A phenylalanine on a helix of the ribosomal silencing factor RsfS, from Gammaproteobacteria, lay at the heart of this site, its ring contacted by both chains of an antibody Fv.

Target sequence: MDASKQTDTIIEILEENKASDITKIDVQHLTSTVDFMVIANGTSTRHIKALSEIVLRESKKIKITSIGIEGEDGSDWILIDFQDFLVHLMIPRIREFYNIEKLWQFNSMENKKISE

Starting Fv: VH: QVQLVESGGGVVRPGRSLRLSCAASGFTISSYLMNWVRQAPGKGLEWVAYILSSPSYKYYRDSVKGRFTISRDDSKNTLYLQMNSLRTEDTAVYYCARIGTGVTYFGEAYIGMDVWGLGTTVTVSS VL: DIVMTQSPLSLSVTPGEPASISCRSSQSLGEPRGLTYLDWYLQKPGHSPQLLIYLVSNRLSGVPDRFSGSGSGTEYTLKISRVEAEDVGVYYCMQRSPNASTFGQGTKLEIK

The two are predicted to dock like this:
């Protein structure tokens, strides 16, 4: 299962468990470290912790193995590293504060060299 | 041309109120995290407050909590700082600043305060 | 609140020589997931502050490559490889976080 299909499966798990505002971002052209990012809201630190536990449990059943997780202990931002893609679980204010998925100007700057 | 222009500063007595405005041109503030930063005479920079694109998401430095209110009117493309119960310690030049965006390892994200106004002076004295 | 402590507070440099400014935080800024909002600003005499470096080490477009930022945890550094007359002013580090943002005290750079 390729990284794109793996991320779609994770998104389904998140949807089934009441995550909201789920966004998938293709970052292959921005970095060589990962191919995709998934960003989703939870309603509280407890909810994003529960989401992370569910995602790790269900992904293991389908042989999508995480290589790391950060932020579990009472954090308002949990990151799960699946090597080829990242899953960010965030409280809405924290997600907006960091704004890691804002792509609104990408199309106007795509592949064109702006600097000399 | 991207620009921020502050206004509403003046000389007031302690306990009084002032409302600062910051008019933006060349970009739409509704898409950005906006800040107020102040600088007392001869002193360093001090962050005051921020407001996110969702205007209910706002935070303040402790010394101004309960006295200052940051807000914005997206239809006027203007950021505000309502300053109540002013103290002599609030005497400063007040800057508004935009948090810009750029490409990062994680995608496009906020980078730092890339556009600043020229400042407006608030003097609180008896 | 996270306290940002700059060192030195004042620096006098011969043109063409390097300069280094340290910024120490009272707690780790290693924000989860590698996204550390640690910025450097320059305030030239009589001017508003201007952004130089964001996210520890990224130069804003138009900032000369003689400026570089580095660091992690509680220790961060701005280096200027060859100081020029236009670099005069006060340098501030700043951490940004969801619950508060704080500047260092400033480092005044002067030319000998």

All structures and effects on binding described here came from computation, with nothing measured by experiment. Antibody residues carry H: or L: for the heavy or light chain and are numbered sequentially along each, while target residues have no prefix.

At the start, that phenylalanine, F97, was surrounded by H:L33, H:Y50, H:L52, H:Y110, L:Y37 and L:P98. CDR-H2 also covered nearby R93 and E96, and CDR-L1 reached Y98 and W77. Each candidate was made from, and compared with, the template: the best design up to that point.

## Candidate 1

H:L52->Y, in CDR-H2, was far inferior by the score. The leucine had rested against R93, E96 and F97, whereas the tyrosine variant could not be placed reliably on the target. A large, rigid ring probably did not fit so close to the helix.

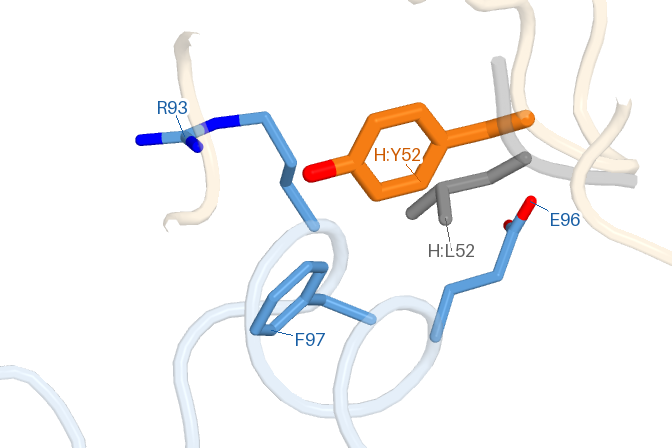
H:L52->Y beside R93, E96 and F97, with the old side chain in gray, the new one in orange and target residues in blue. In every panel, a dashed line is a polar contact in that particular model; the description keeps to bonds found in a majority of the models.

## Candidate 2

H:S31->G in CDR-H1 and H:S53->D in CDR-H2 together scored about level with the template. Neither residue at H:31 made steady contact. H:S53 had formed a backbone hydrogen bond to E96, which the aspartate only grazed, perhaps because like charges repel. Neighbouring contacts with P92 and R93 also lapsed, leaving the unchanged score unexplained. The pair was not kept.

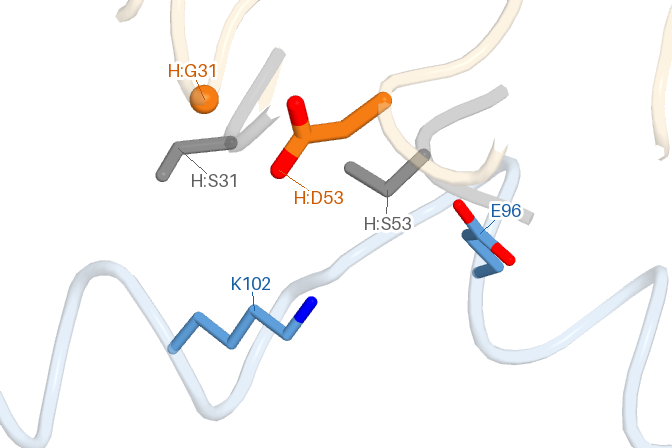
H:S53->D and H:S31->G, shown with E96 and K102.

## Candidate 3

L:Y37->S, in CDR-L1, made little difference to the score and was set aside. The tyrosine had lain against F97 and Y98 and hydrogen-bonded to the Y98 backbone; serine scarcely reached Y98. A new backbone hydrogen bond between H:Y110 and Y98 may have offset the loss.

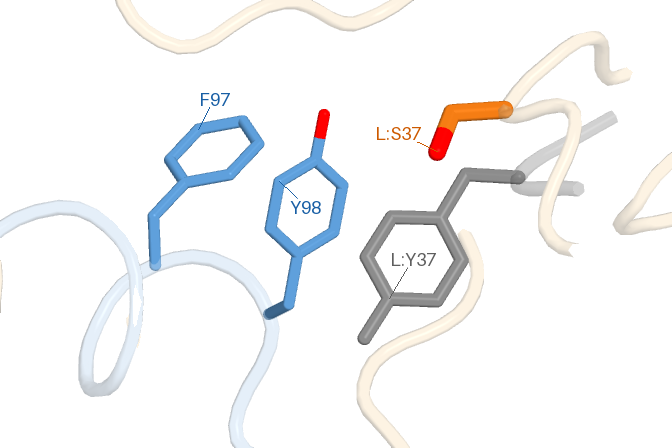
L:Y37->S next to F97 and Y98.

## Candidate 4

With H:Y32->F, in CDR-H1, the score was much the same and the template stood. The ring had no lasting target contact, with or without its hydroxyl. Elsewhere, L:E31 settled against Y98, while H:Y110 lost its packing with F97, as did L:R33 with W77.

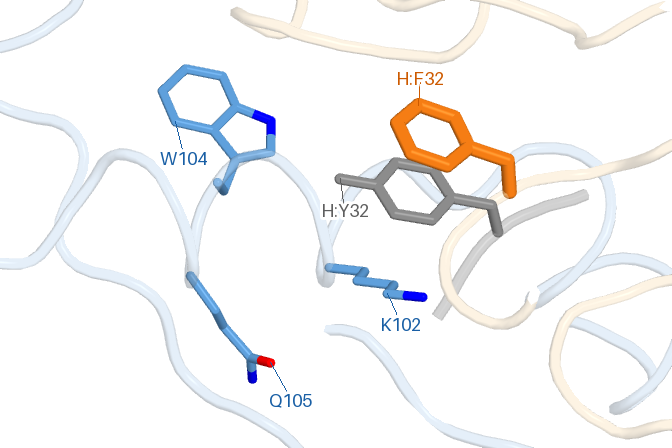
H:Y32->F, with K102, W104 and Q105 in view.

## Candidate 5

H:Y57->D, in CDR-H2, was inferior by the score. The tyrosine had covered P92 and R93, and its replacement left no dependable model of the complex. An aromatic ring offers a broad surface to proline and to the long arginine side chain. The short aspartate presumably could not replace that surface, even with a charge complementary to R93.

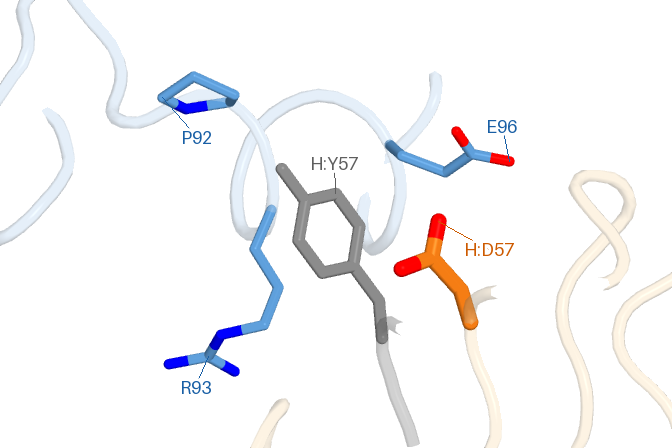
H:Y57->D near P92, R93 and E96.

## Candidate 6

Combining L:R33->V in CDR-L1 with L:P98->L in CDR-L3 gave a candidate far inferior by the score. The arginine had leaned on W77 and hydrogen-bonded to S75 and the W77 backbone. The proline had nestled among I94, F97 and Y98, with a backbone hydrogen bond to R93. The new binding geometry was uncertain, and the loss could not be assigned to either substitution alone.

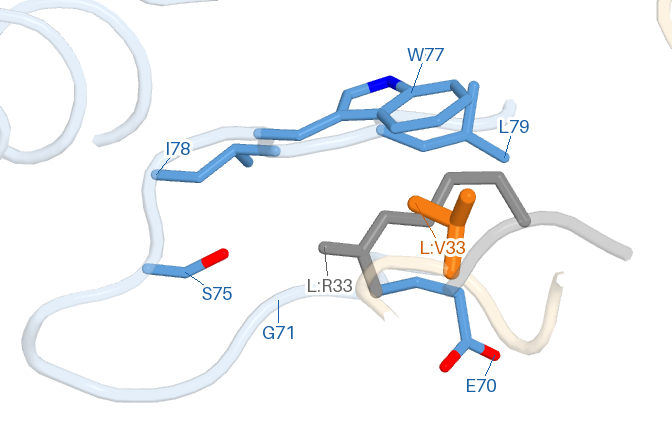
L:R33->V facing E70, S75, W77 and L79.

## Candidate 7

H:S54->K, in CDR-H2, roughly tied with the template and was not adopted. Serine had held E96 through both backbone and side chain. Lysine kept only the backbone hydrogen bond, and some packing with R93 and F97 was lost elsewhere. Placing a positive charge beside the glutamate produced no salt bridge.

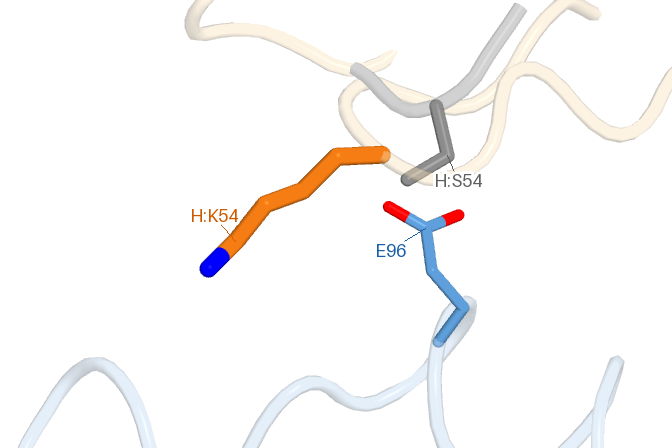
H:S54->K beside E96, with the old binder laid onto the new pose.

## Candidate 8

By the score, H:Y57->M in CDR-H2 with L:N99->Q in CDR-L3 was inferior. Both original residues had engaged R93, the tyrosine by packing and the asparagine by a hydrogen bond. No trustworthy pose emerged for the variant. Loss of the ring would fit candidate 5 as well, although the longer amide at L:99 could also have contributed.

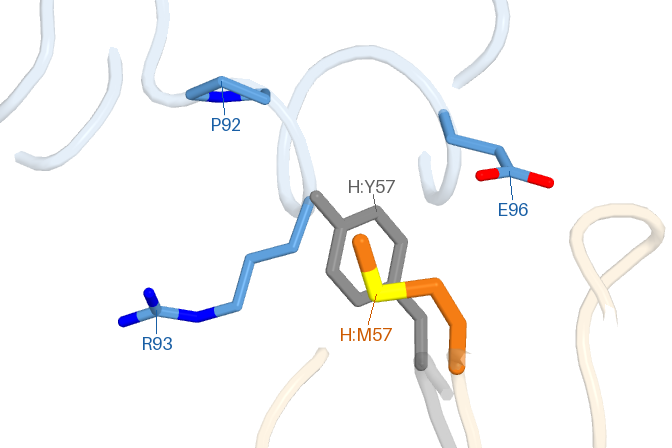
H:Y57->M alongside P92, R93 and E96.

## Candidate 9

H:Y57->D returned together with L:R33->K, and the result was far inferior by the score. The old side chains had contacted separate patches, P92 and R93 for the tyrosine and S75 and W77 for the arginine; the new contacts could not be modelled with confidence. Since H:Y57->D alone had cost less, lysine probably added to the damage. It retains arginine's charge but lacks its flat guanidinium group.

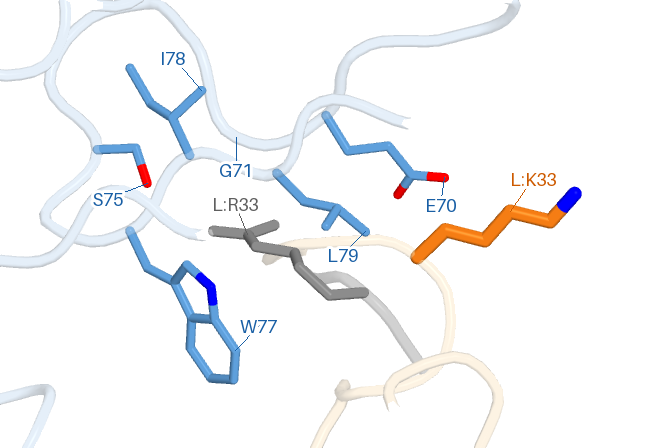
L:R33->K opposite E70, S75, W77 and L79.

## Candidate 10

H:E108->I, in CDR-H3, left the score about where it was. A backbone hydrogen bond with K102 gave way to nonpolar contact with F106, while H:L52 slipped from R93 and H:Y110 from F97. Gains and losses apparently balanced, and the glutamate stayed.

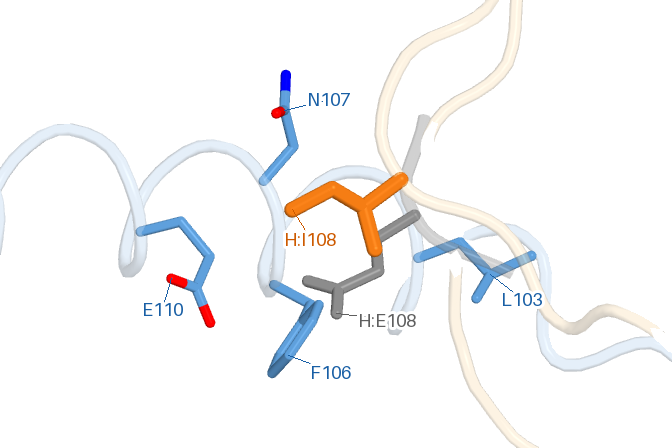
H:E108->I near L103, F106, N107 and E110, with the old binder superimposed on the new pose.

## Candidate 11

H:S31->D in CDR-H1 plus H:Y110->H in CDR-H3 was comparable to the template by the score. Position H:31 again had no steady partner. Histidine exchanged the tyrosine's packing against F97 and N99 for a hydrogen bond to the F97 backbone, possibly an even trade. The pose shifted, and L:Y37 lost touch with F97. Neither substitution was retained.

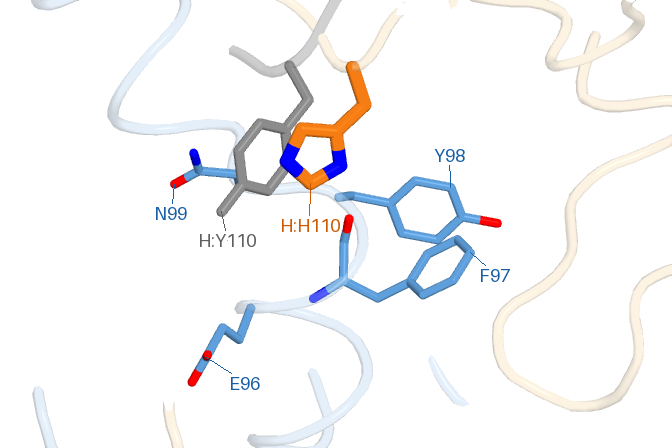
H:Y110->H beside E96, F97, Y98 and N99.

## Candidate 12

The score hardly responded to H:F106->Y, in CDR-H3, so the template remained. Phenylalanine had made no stable contact, and tyrosine merely brushed W104, suggesting that the added hydroxyl found little to do. H:Y110 also lost its contact with F97.

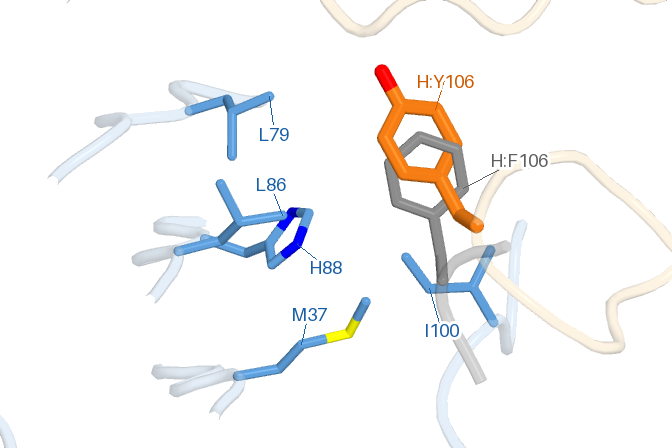
H:F106->Y, shown with M37, L79, L86, H88 and I100.

## Candidate 13

L:R33->N, in CDR-L1, was far superior by the score and became the template. Asparagine still lay against W77 but gave up the arginine's hydrogen bonds to S75 and the W77 backbone. The pose shifted, bringing L:E31 against W77 and Y98 and taking L:Y37 off F97.

A compact polar side chain may have let the loop settle better over these aromatic residues. Lysine had preserved a long, charged chain here, and valine, though small, had been tested only alongside a second substitution. The arginine's hydrogen bonds were evidently a poor guide to its value.

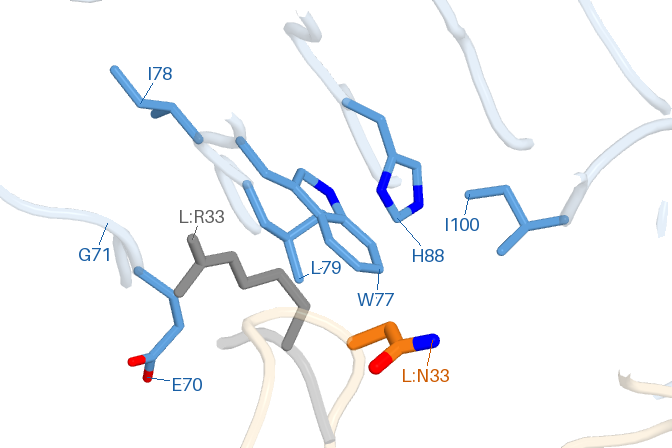
L:R33->N among E70, W77, L79, H88 and I100.

## Candidate 14

H:L33->Q, in CDR-H1, proved superior to the new template by the score and was carried forward. Both side chains rested on F97. Glutamine can pack through its methylene groups while offering a polar tip to water, but the unchanged contacts did not explain the gain.

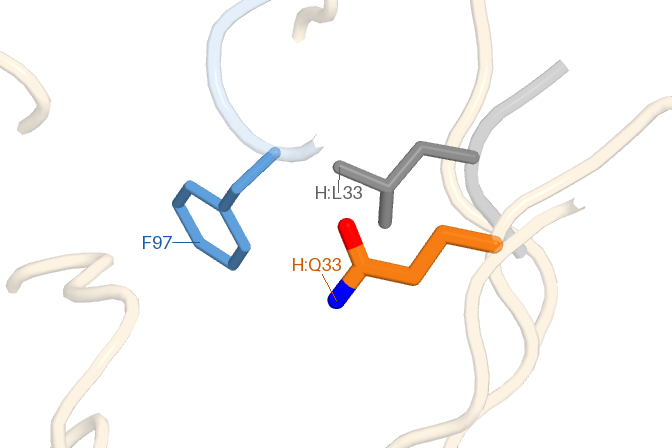
H:L33->Q next to F97.

## Candidate 15

L:G30->L, in CDR-L1, scored on a par with the template and was left behind. Neither residue held a steady contact with the target, so the added hydrophobic surface seemingly went unused.

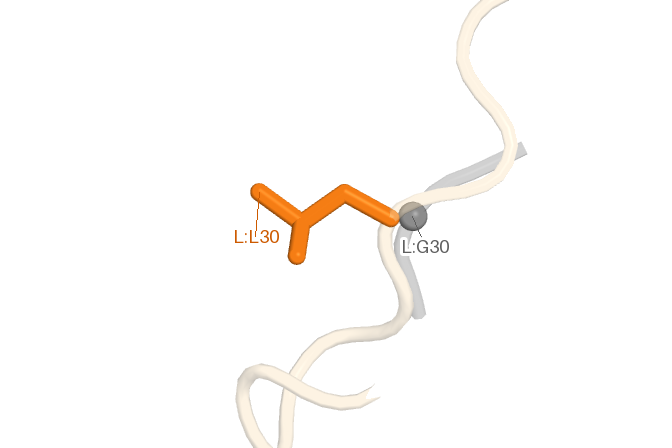
L:G30->L, with no target residue close enough to draw.

## Candidate 16

H:T104->Y in CDR-H3 and L:E31->K in CDR-L1 were jointly superior by the score, and both entered the template. Threonine had only skimmed L103, whereas the larger tyrosine packed against it. Further along the loop, H:Y105 met W104, and H:F106 gained contact with target residue L30 and a backbone hydrogen bond with L103.

Lysine at L:31 preserved the packing against W77 and Y98 but lost the glutamate's hydrogen bond to Y98. Fuller engagement of CDR-H3 was a plausible source of the gain, though neither substitution was tested alone.

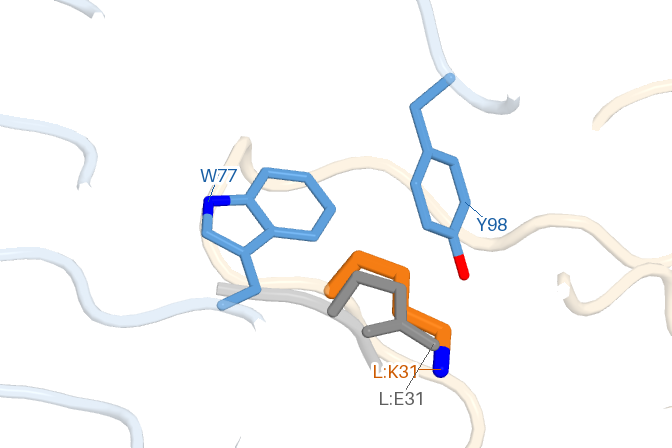
L:E31->K beside W77 and Y98.

## Candidate 17

L:S97->H, in CDR-L3, brought no appreciable change in score and was not kept. Like serine, histidine made only glancing contact with F97 and Y98, despite its larger size.

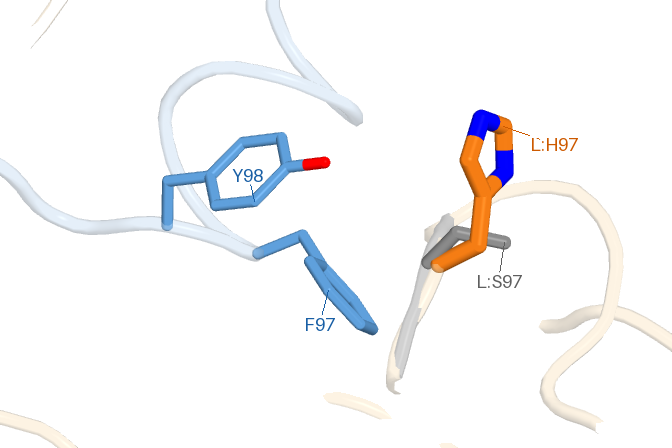
L:S97->H near F97 and Y98.

## The best design and what the target favored

Candidate 16 was the best overall, carrying H:L33->Q, H:T104->Y, L:E31->K and L:R33->N. It was far superior to the start by the score, and its interface was predicted with confidence.

Final Fv: VH: QVQLVESGGGVVRPGRSLRLSCAASGFTISSYQMNWVRQAPGKGLEWVAYILSSPSYKYYRDSVKGRFTISRDDSKNTLYLQMNSLRTEDTAVYYCARIGTGVYYFGEAYIGMDVWGLGTTVTVSS VL: DIVMTQSPLSLSVTPGEPASISCRSSQSLGKPNGLTYLDWYLQKPGHSPQLLIYLVSNRLSGVPDRFSGSGSGTEYTLKISRVEAEDVGVYYCMQRSPNASTFGQGTKLEIK

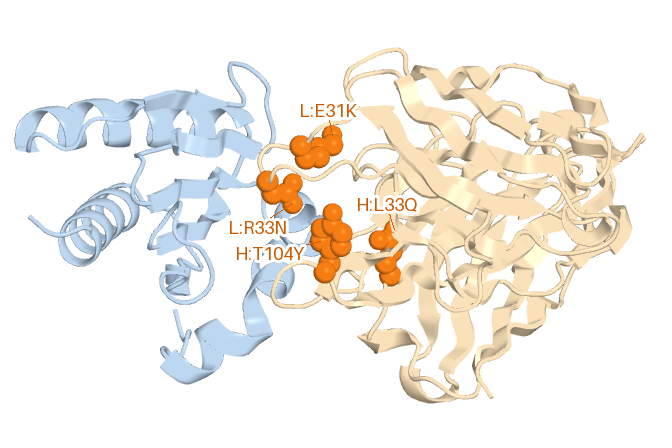
The whole final complex, with the target in pale blue, the binder in pale orange and side chains that differ from the start as orange spheres.

Around the F97 helix, the predictions favored close packing: glutamine at H:33 and leucine at H:52 against F97, and tyrosine at H:57 over P92 and R93. L:P98 lay against I94, F97 and Y98. Hydrogen bonds framed this core, from H:Y50 and L:N99 to R93 and from H:S53 and H:S54 to E96.

At W77, the predictions favored a short, neutral amide at L:33, the substitution with the largest computed gain. Toward L103 and W104, the preferred design presented aromatic side chains at H:104 to H:106, supported by CDR-H3 backbone hydrogen bonds and a salt bridge from H:E108 to K102.

The predictions argued against a bulky ring at H:52 and against removing the ring at H:57. Less certainly, because they came in pairs with other changes, lysine or valine at L:33, leucine at L:98 and glutamine at L:99 were also disfavored. Changes at positions with little or no target contact, such as H:32, L:30 and L:97, offered no predicted benefit.